# Shaping a minibinder against PilT

Our target is the twitching motility protein PilT, or possibly one domain of it.

Target sequence: MVQIIAGRKGKGKTKFLLDKANEAIKNADGSVVYLDKSSKHMYELNNKIRLINVSDYPIDSPEGFIGFISGIISQDRDLESLFLDSFLKVAALEGEDMTSTIDILEKISEKYKIHFILSVSADKEELPESVKKNVIIAL

Starting binder, 63 residues: MSFMIKFLDFLLDILAKIILRLEKKIESNGDSDERDRRILNFLKAIYIYARKRYQKMMREANQ

In silico complex, binder last:
């Protein structure tokens, strides 16, 4: 499944995302990965959670982002969940329609049994109608 | 889980708490304490190295 924490900048989305990641690892049989544009929050993550700083990699399109996600999956057959901070920035979707990228993530989630949790810097009302169903927390 | 993995897990938890507390102290003082910033950077370097080693050992233990 793909779940969204929605809210404009400064609404505390990262705190909720960190809390959910730290809760997820407690009951995980597989691995938990946290994607971020920096390593700033590394000290707030459970030691078992793998943090990937995507700023070190040339992701400049939604297709490139999907390739990056596919690379993570191919190297970790035990991947259970993937937490993405700053989703629109990481996926190069700022000012773009996220619908097709979310649809692709839903298909990846179903096929590989991976749970995606996304932090999205937008109000729920600003999201495409088909994406609103994925919102678990609107800040 | 090996004794070394458990030891690194404990060490990382302690270092993370010290780092977070020192970051908060520097932020709340509103000035640039050069010594505290040097200590912070040193602790972060140790933490990053230890976390990499811990993560590698955890992957190898699960193979």
């Amino acid at each position: 499944m793909v779940q969204i924490i929605a809210g404009r900048k400064g609404k505390g989305k990262t705190k909720f995302l960190l809390d959910k990641a730290n809760e997820a690892i407690k009951n995980a049989d597989g691995s938990v990965v946290y994607l971020d544009k920096s390593s700033k929050h590394m000290y707030e993550l459970n030691n078992k959670i793998r943090l990937i700083n995507v700023s070190d990699y040339p992701i400049d399109s939604p297709e490139g982002f999907i390739g990056f996600i596919s690379g993570i999956i191919s190297q970790d057959r035990d991947l259970e969940s993937l937490f993405l901070d700053s989703f629109l920035k990481v996926a190069a979707l700022e000012g773009e329609d996220m619908t097709s990228t979310i649809d692709i993530l839903e298909k990846i989630s179903e096929k590989y049994k991976i749970h995606f949790i996304l932090s999205v810097s937008a109000d729920k009302e600003e999201l495409p109608e088909s994406v609103k169903k994925n919102v678990i927390i609107a800040l | 889980m090996s004794f070394m993995i458990k030891f690194l897990d404990f060490l990382l938890d302690i270092l993370a708490k010290i780092i977070l507390r020192l970051e908060k102290k520097i932020e709340s003082n509103g000035d640039s304490d050069e010594r505290d910033r040097r200590i912070l950077n040193f602790l972060k370097a140790i933490y990053i190295y230890a976390r990499k080693r811990y993560q590698k050992m955890m992957r190898e233990a699960n193979q």

The site centres on the target's helical M42, Y43 and E44, loop residues N47, K48 and I49, and strand residue R50. Two binder helices face it. Every structure and outcome here is computed by a prediction model, not measured. Each candidate is built on the best design so far, our baseline, and compared with it.

## 1. Y47N + I48R + M58P + R59I

If Y47N + I48R + M58P + R59I is engineered into this binder, the target is predicted to find it a far looser partner. No reliable pose emerges. The binder's Y47 and I48 originally rest against target M42, and proline may disrupt their helix, but we cannot separate these effects.

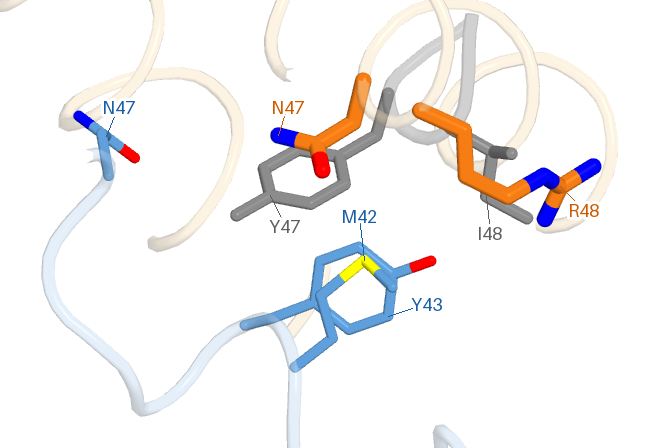
Y47N and I48R beside target M42, Y43 and N47, with old side chains gray, new ones orange and target residues blue. Here and below, any dashes link polar atoms that lie close in one sampled model; the description keeps to bonds found in a majority of the models.

## 2. D9Y + K44W + Y54W

D9Y + K44W + Y54W probably impairs binding severely. In the baseline, binder D9 hydrogen-bonds to target N47, binder K44 lies against target Y43, and binder Y54 covers target N47 and K48. Bulkier rings may not fit, though without a trustworthy pose that is a guess.

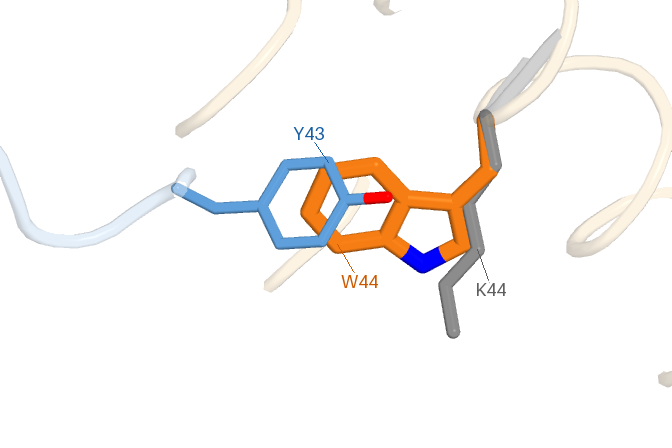
K44W, overlaid on the earlier pose, beside target Y43.

## 3. Y47H + I48A + Q55H

Computed binding places Y47H + I48A + Q55H above the baseline, and we carry all three forward. On helix 2, binder H47 still packs against target M42 and Y43, while A48 lets go of M42. Binder H55 keeps the hydrogen bond to target N47's backbone, loses the one to I49, and now leans on K48 and R50. Binder R51 also loses its bond to target N46's backbone. The new packing may outweigh the losses, but no replacement is isolated.

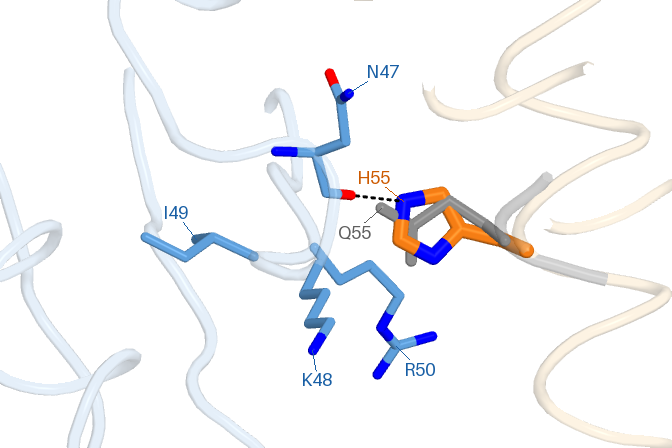
Q55H with target N47, K48, I49 and R50.

## 4. L20K + K44Q + H47F + Y54F

Looking at L20K + K44Q + H47F + Y54F, the predicted verdict is strongly unfavorable. The binder's Q44, F47 and F54 all keep their predecessors' contacts. On helix 1, however, L20 sits against target Y43 and E44, whereas lysine only grazes them. That lost packing is a plausible cause.

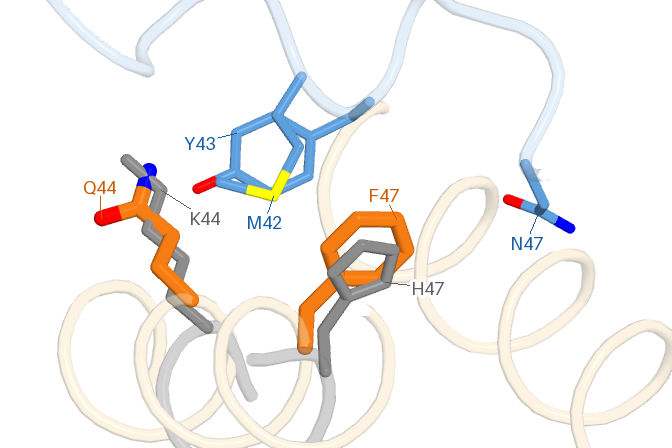
H47F and K44Q near target M42, Y43 and N47.

## 5. I19R

The I19R change is predicted to hurt binding badly, leaving no dependable pose. Binder I19, on helix 1, packs against target Y43. That aromatic ring seems to suit a compact hydrophobic neighbor better than a long, charged one.

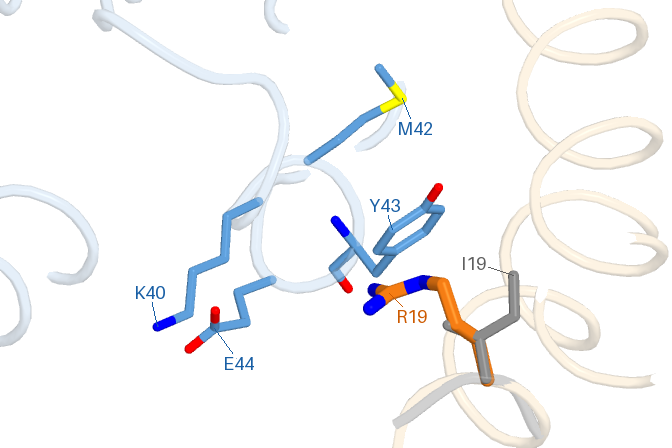
I19R, overlaid on the earlier pose, near target K40, M42, Y43 and E44.

## 6. R51Y

With R51Y built in, the target should find a tighter partner, according to the model, and this becomes our baseline. Like the arginine, this helix 2 tyrosine packs against target M42 and hydrogen-bonds to the backbone of target I49. It also bonds to the backbone of target L51. The gain plausibly comes from a rigid ring that suits methionine while positioning a hydroxyl at the target's main chain.

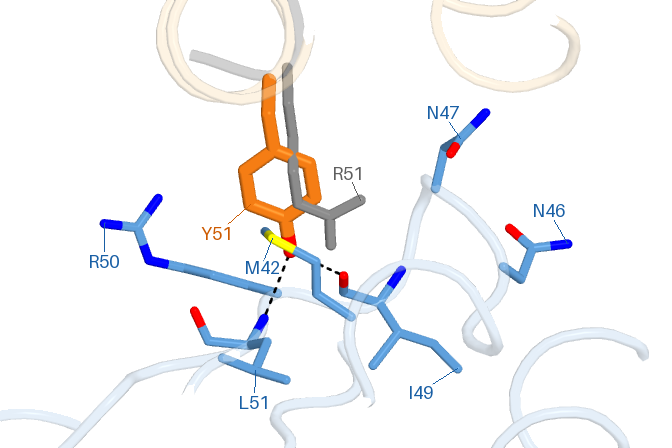
R51Y among target M42, I49, R50 and L51.

## 7. D13E + H47Q + R59T

D13E + H47Q + R59T probably weakens binding greatly, and the model cannot place it with confidence. Threonine removes a positive charge near target R50, which sounds helpful. But glutamate lengthens a side chain that hydrogen-bonds to target N47, and glutamine removes a ring from target M42 and Y43. Either might matter.

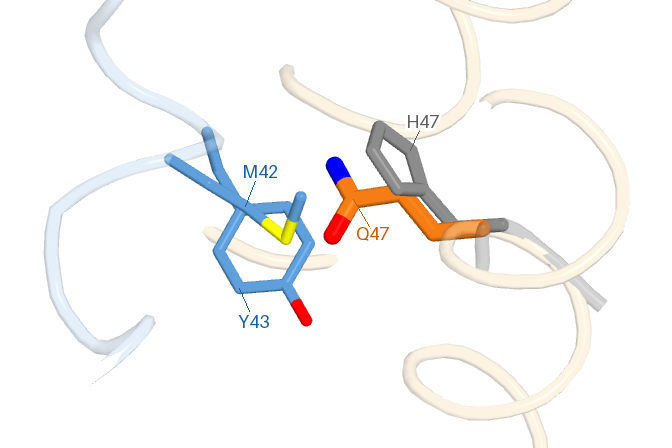
H47Q, overlaid on the earlier pose, beside target M42 and Y43.

## 8. M58L

The prediction puts M58L about level with the baseline, so we keep methionine. Neither side chain makes lasting contact with the target from this spot on helix 2, which likely explains the indifference.

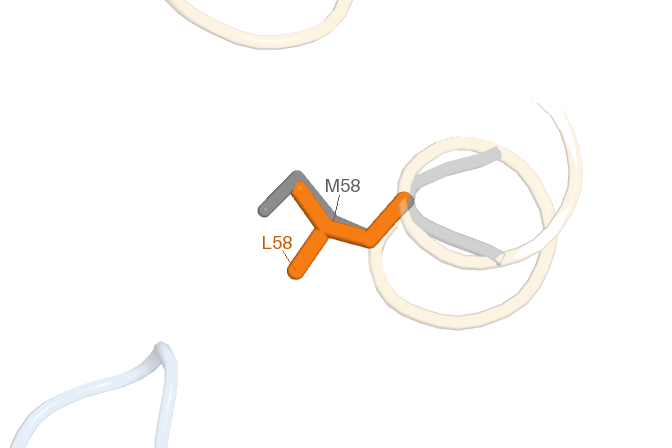
M58L, with no target residue close enough to draw.

## 9. N62R

For N62R, the computed verdict is neutral, and the baseline stands. At the end of helix 2, asparagine has no stable partner, while arginine forms a salt bridge with target D78. Why no gain? Perhaps water competes too well for charges at the interface's edge.

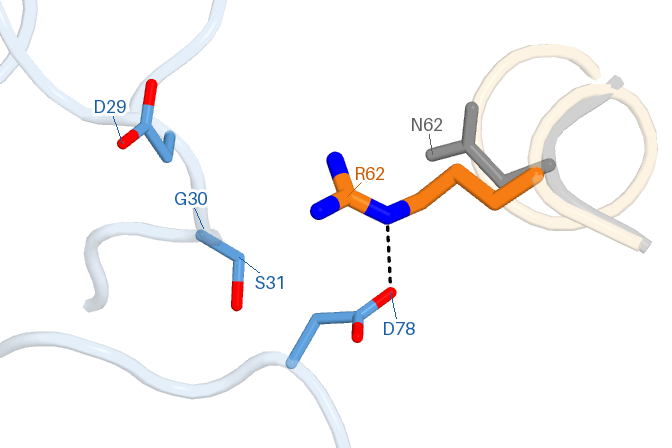
N62R near target D29, G30, S31 and D78.

## 10. D13N + H47F + M57L

The D13N + H47F + M57L change is roughly neutral for predicted binding, and is not kept. Binder N13 still hydrogen-bonds to target N47, binder F47 still covers target M42 and Y43, and binder position 57 stays clear of the target. So H47F looks an unlikely culprit in candidate 4.

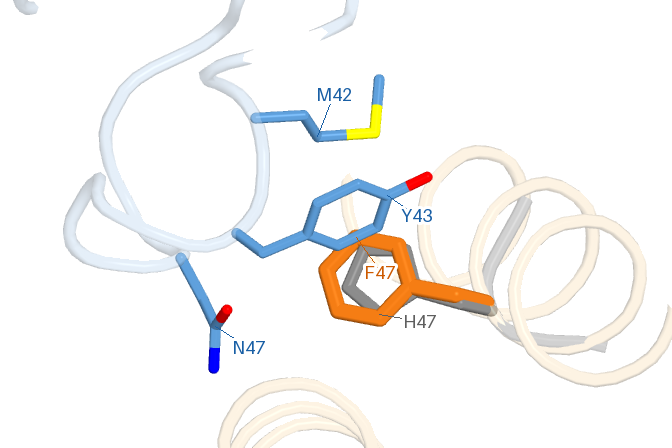
H47F with target M42, Y43 and N47.

## 11. D13N

If D13N goes in alone, we expect an essentially unchanged partner, so aspartate stays. Asparagine is similar in size and preserves the hydrogen bond to target N47. The charge here appears dispensable.

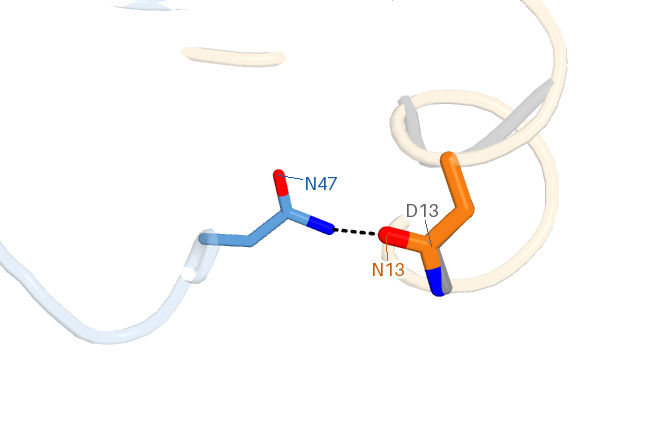
D13N beside target N47.

## 12. L12Y + L20Q + R59Y

L12Y + L20Q + R59Y probably damages binding heavily, and yields no credible pose. Binder L12 normally nestles against target N47, and binder L20 against target Y43 and E44. Enlarging one leucine and making the other polar may spoil helix 1's fit, though R59Y could contribute too.

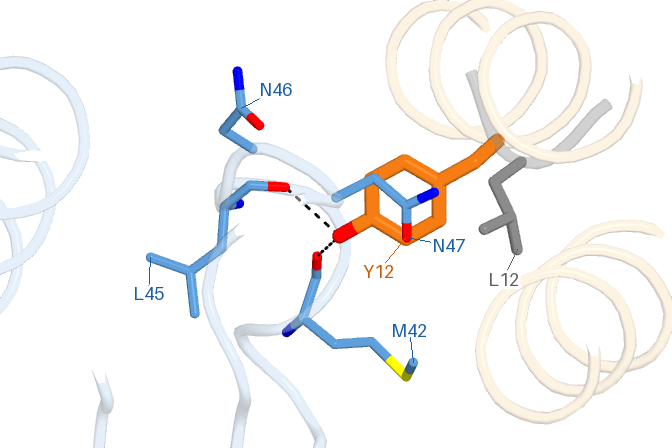
L12Y near target M42, L45, N46 and N47.

## 13. I19T + L20F + H47L + R59E

Modelling ranks I19T + L20F + H47L + R59E far below the baseline, with no settled pose. Glutamate could in principle complement target R50. Yet the other replacements all alter side chains that pack around target Y43, and that patch may not tolerate so much reshaping.

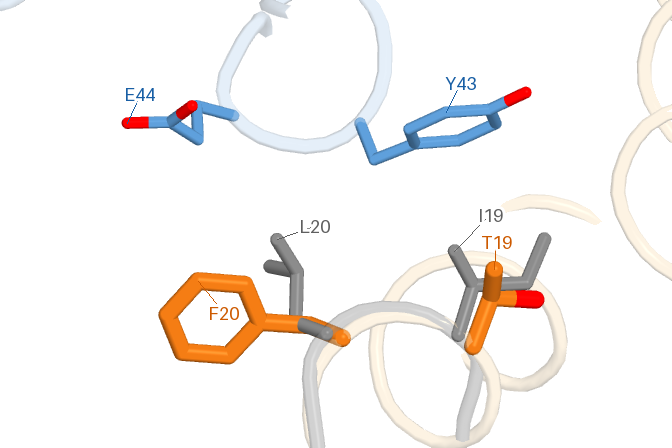
L20F and I19T, overlaid on the earlier pose, beside target Y43 and E44.

## 14. I19E

Looking at I19E, the modelled verdict is sharply unfavorable, and the pose becomes uncertain. We have now tried both charges in place of the binder isoleucine on target Y43. Both fare badly, which suggests that hydrophobic packing is what counts there.

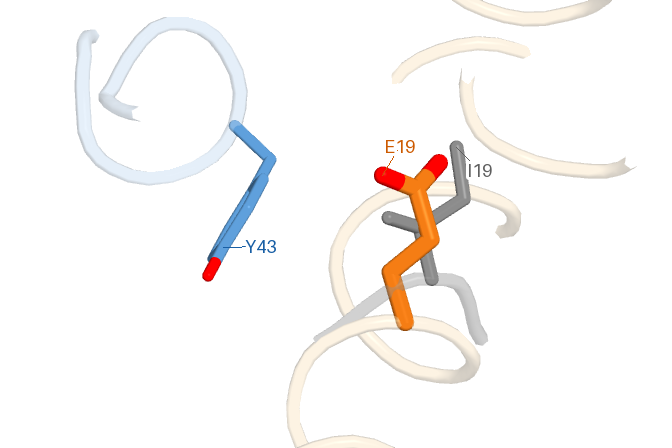
I19E beside target Y43.

## 15. Y49V + Y54F + R59W + N62R

The Y49V + Y54F + R59W + N62R change is predicted to help binding, and all four enter the baseline. Binder F54 packs against target N47 and K48, where tyrosine was by now reaching only N47. Binder W59 removes the like charge near target R50 and brushes Q75. Binder R62 merely skims target D29, G30, S31 and D78, and binder position 49 has no steady contact before or after. Better packing and less repulsion are reasonable explanations, but we cannot assign the credit.

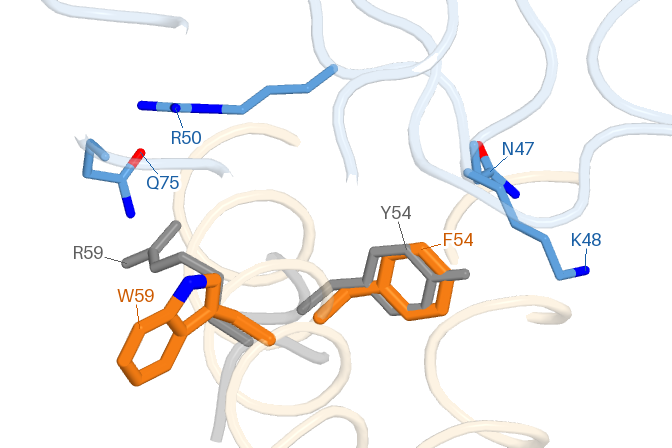
Y54F and R59W with target N47, K48, R50 and Q75.

## 16. D9I + E23D + M58F

Engineer in D9I + E23D + M58F, and the predicted result is a much looser partner. In this baseline, binder D9 hydrogen-bonds to target N47, including its backbone, and forms a salt bridge with target K48. Isoleucine only rests against N47. Binder positions 23 and 58 lose faint contacts with target Y43 and K48, respectively, and binder F54 slips off target N47. I suspect the lost polar bonds, though D9I is not tested alone.

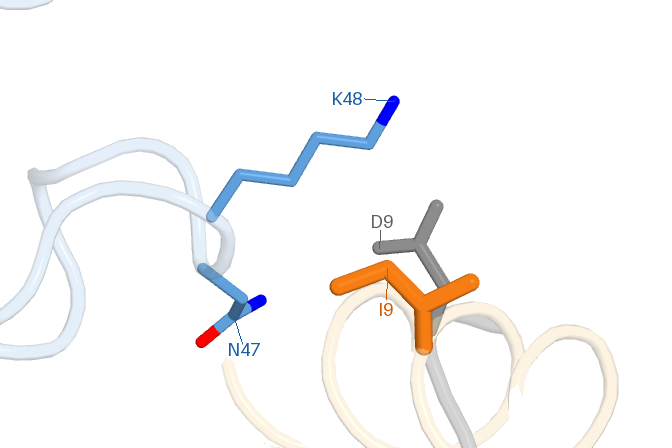
D9I beside target N47 and K48.

## 17. D9N

D9N probably makes little difference to binding, and we retain aspartate. Asparagine gives up the salt bridge with target K48 but keeps the hydrogen bonds to target N47. Set beside candidate 16, this suggests those bonds matter more than the charge.

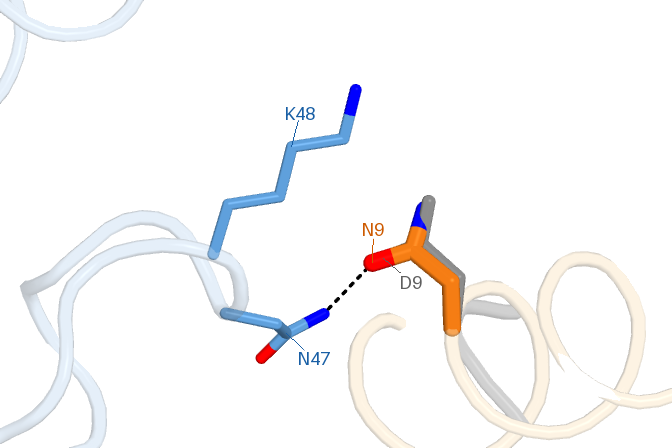
D9N beside target N47 and K48.

## What this target wants

The best design is candidate 15, which carries Y47H + I48A + Y49V + R51Y + Y54F + Q55H + R59W + N62R. Its predicted binding is far better than the start's, and its interface is modelled with confidence.

Best binder: MSFMIKFLDFLLDILAKIILRLEKKIESNGDSDERDRRILNFLKAIHAVAYKRFHKMMWEARQ

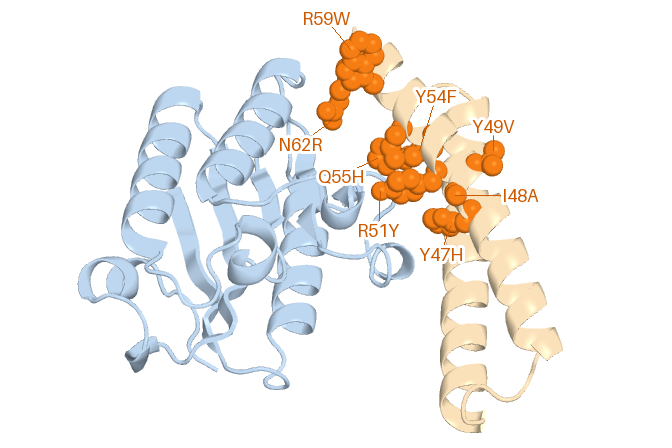
The whole complex, with the target pale blue, the binder pale orange and side chains that differ from the start as orange spheres.

On helix 1, the predictions favor hydrophobic packing around target Y43, supplied by binder A16, I19 and L20, with I19 the best supported. At target N47, they favor short hydrogen-bonding side chains at binder positions 9 and 13, either aspartate or asparagine, alongside L12.

On helix 2, they favor rings. Histidine or phenylalanine at binder position 47 covers target M42 and Y43, with binder K44 also on Y43. Binder Y51, the only replacement that helps on its own, joins M42 packing to hydrogen bonds with the target backbone. Binder F54 and H55 cover the target's N47 to R50 stretch, though their benefits appear only in combinations.

Above all, the predictions argue against a charge at binder position 19. More tentatively, they discourage replacing L20 or removing hydrogen bonding at position 9. And a new salt bridge at the rim, by itself, brings no predicted gain.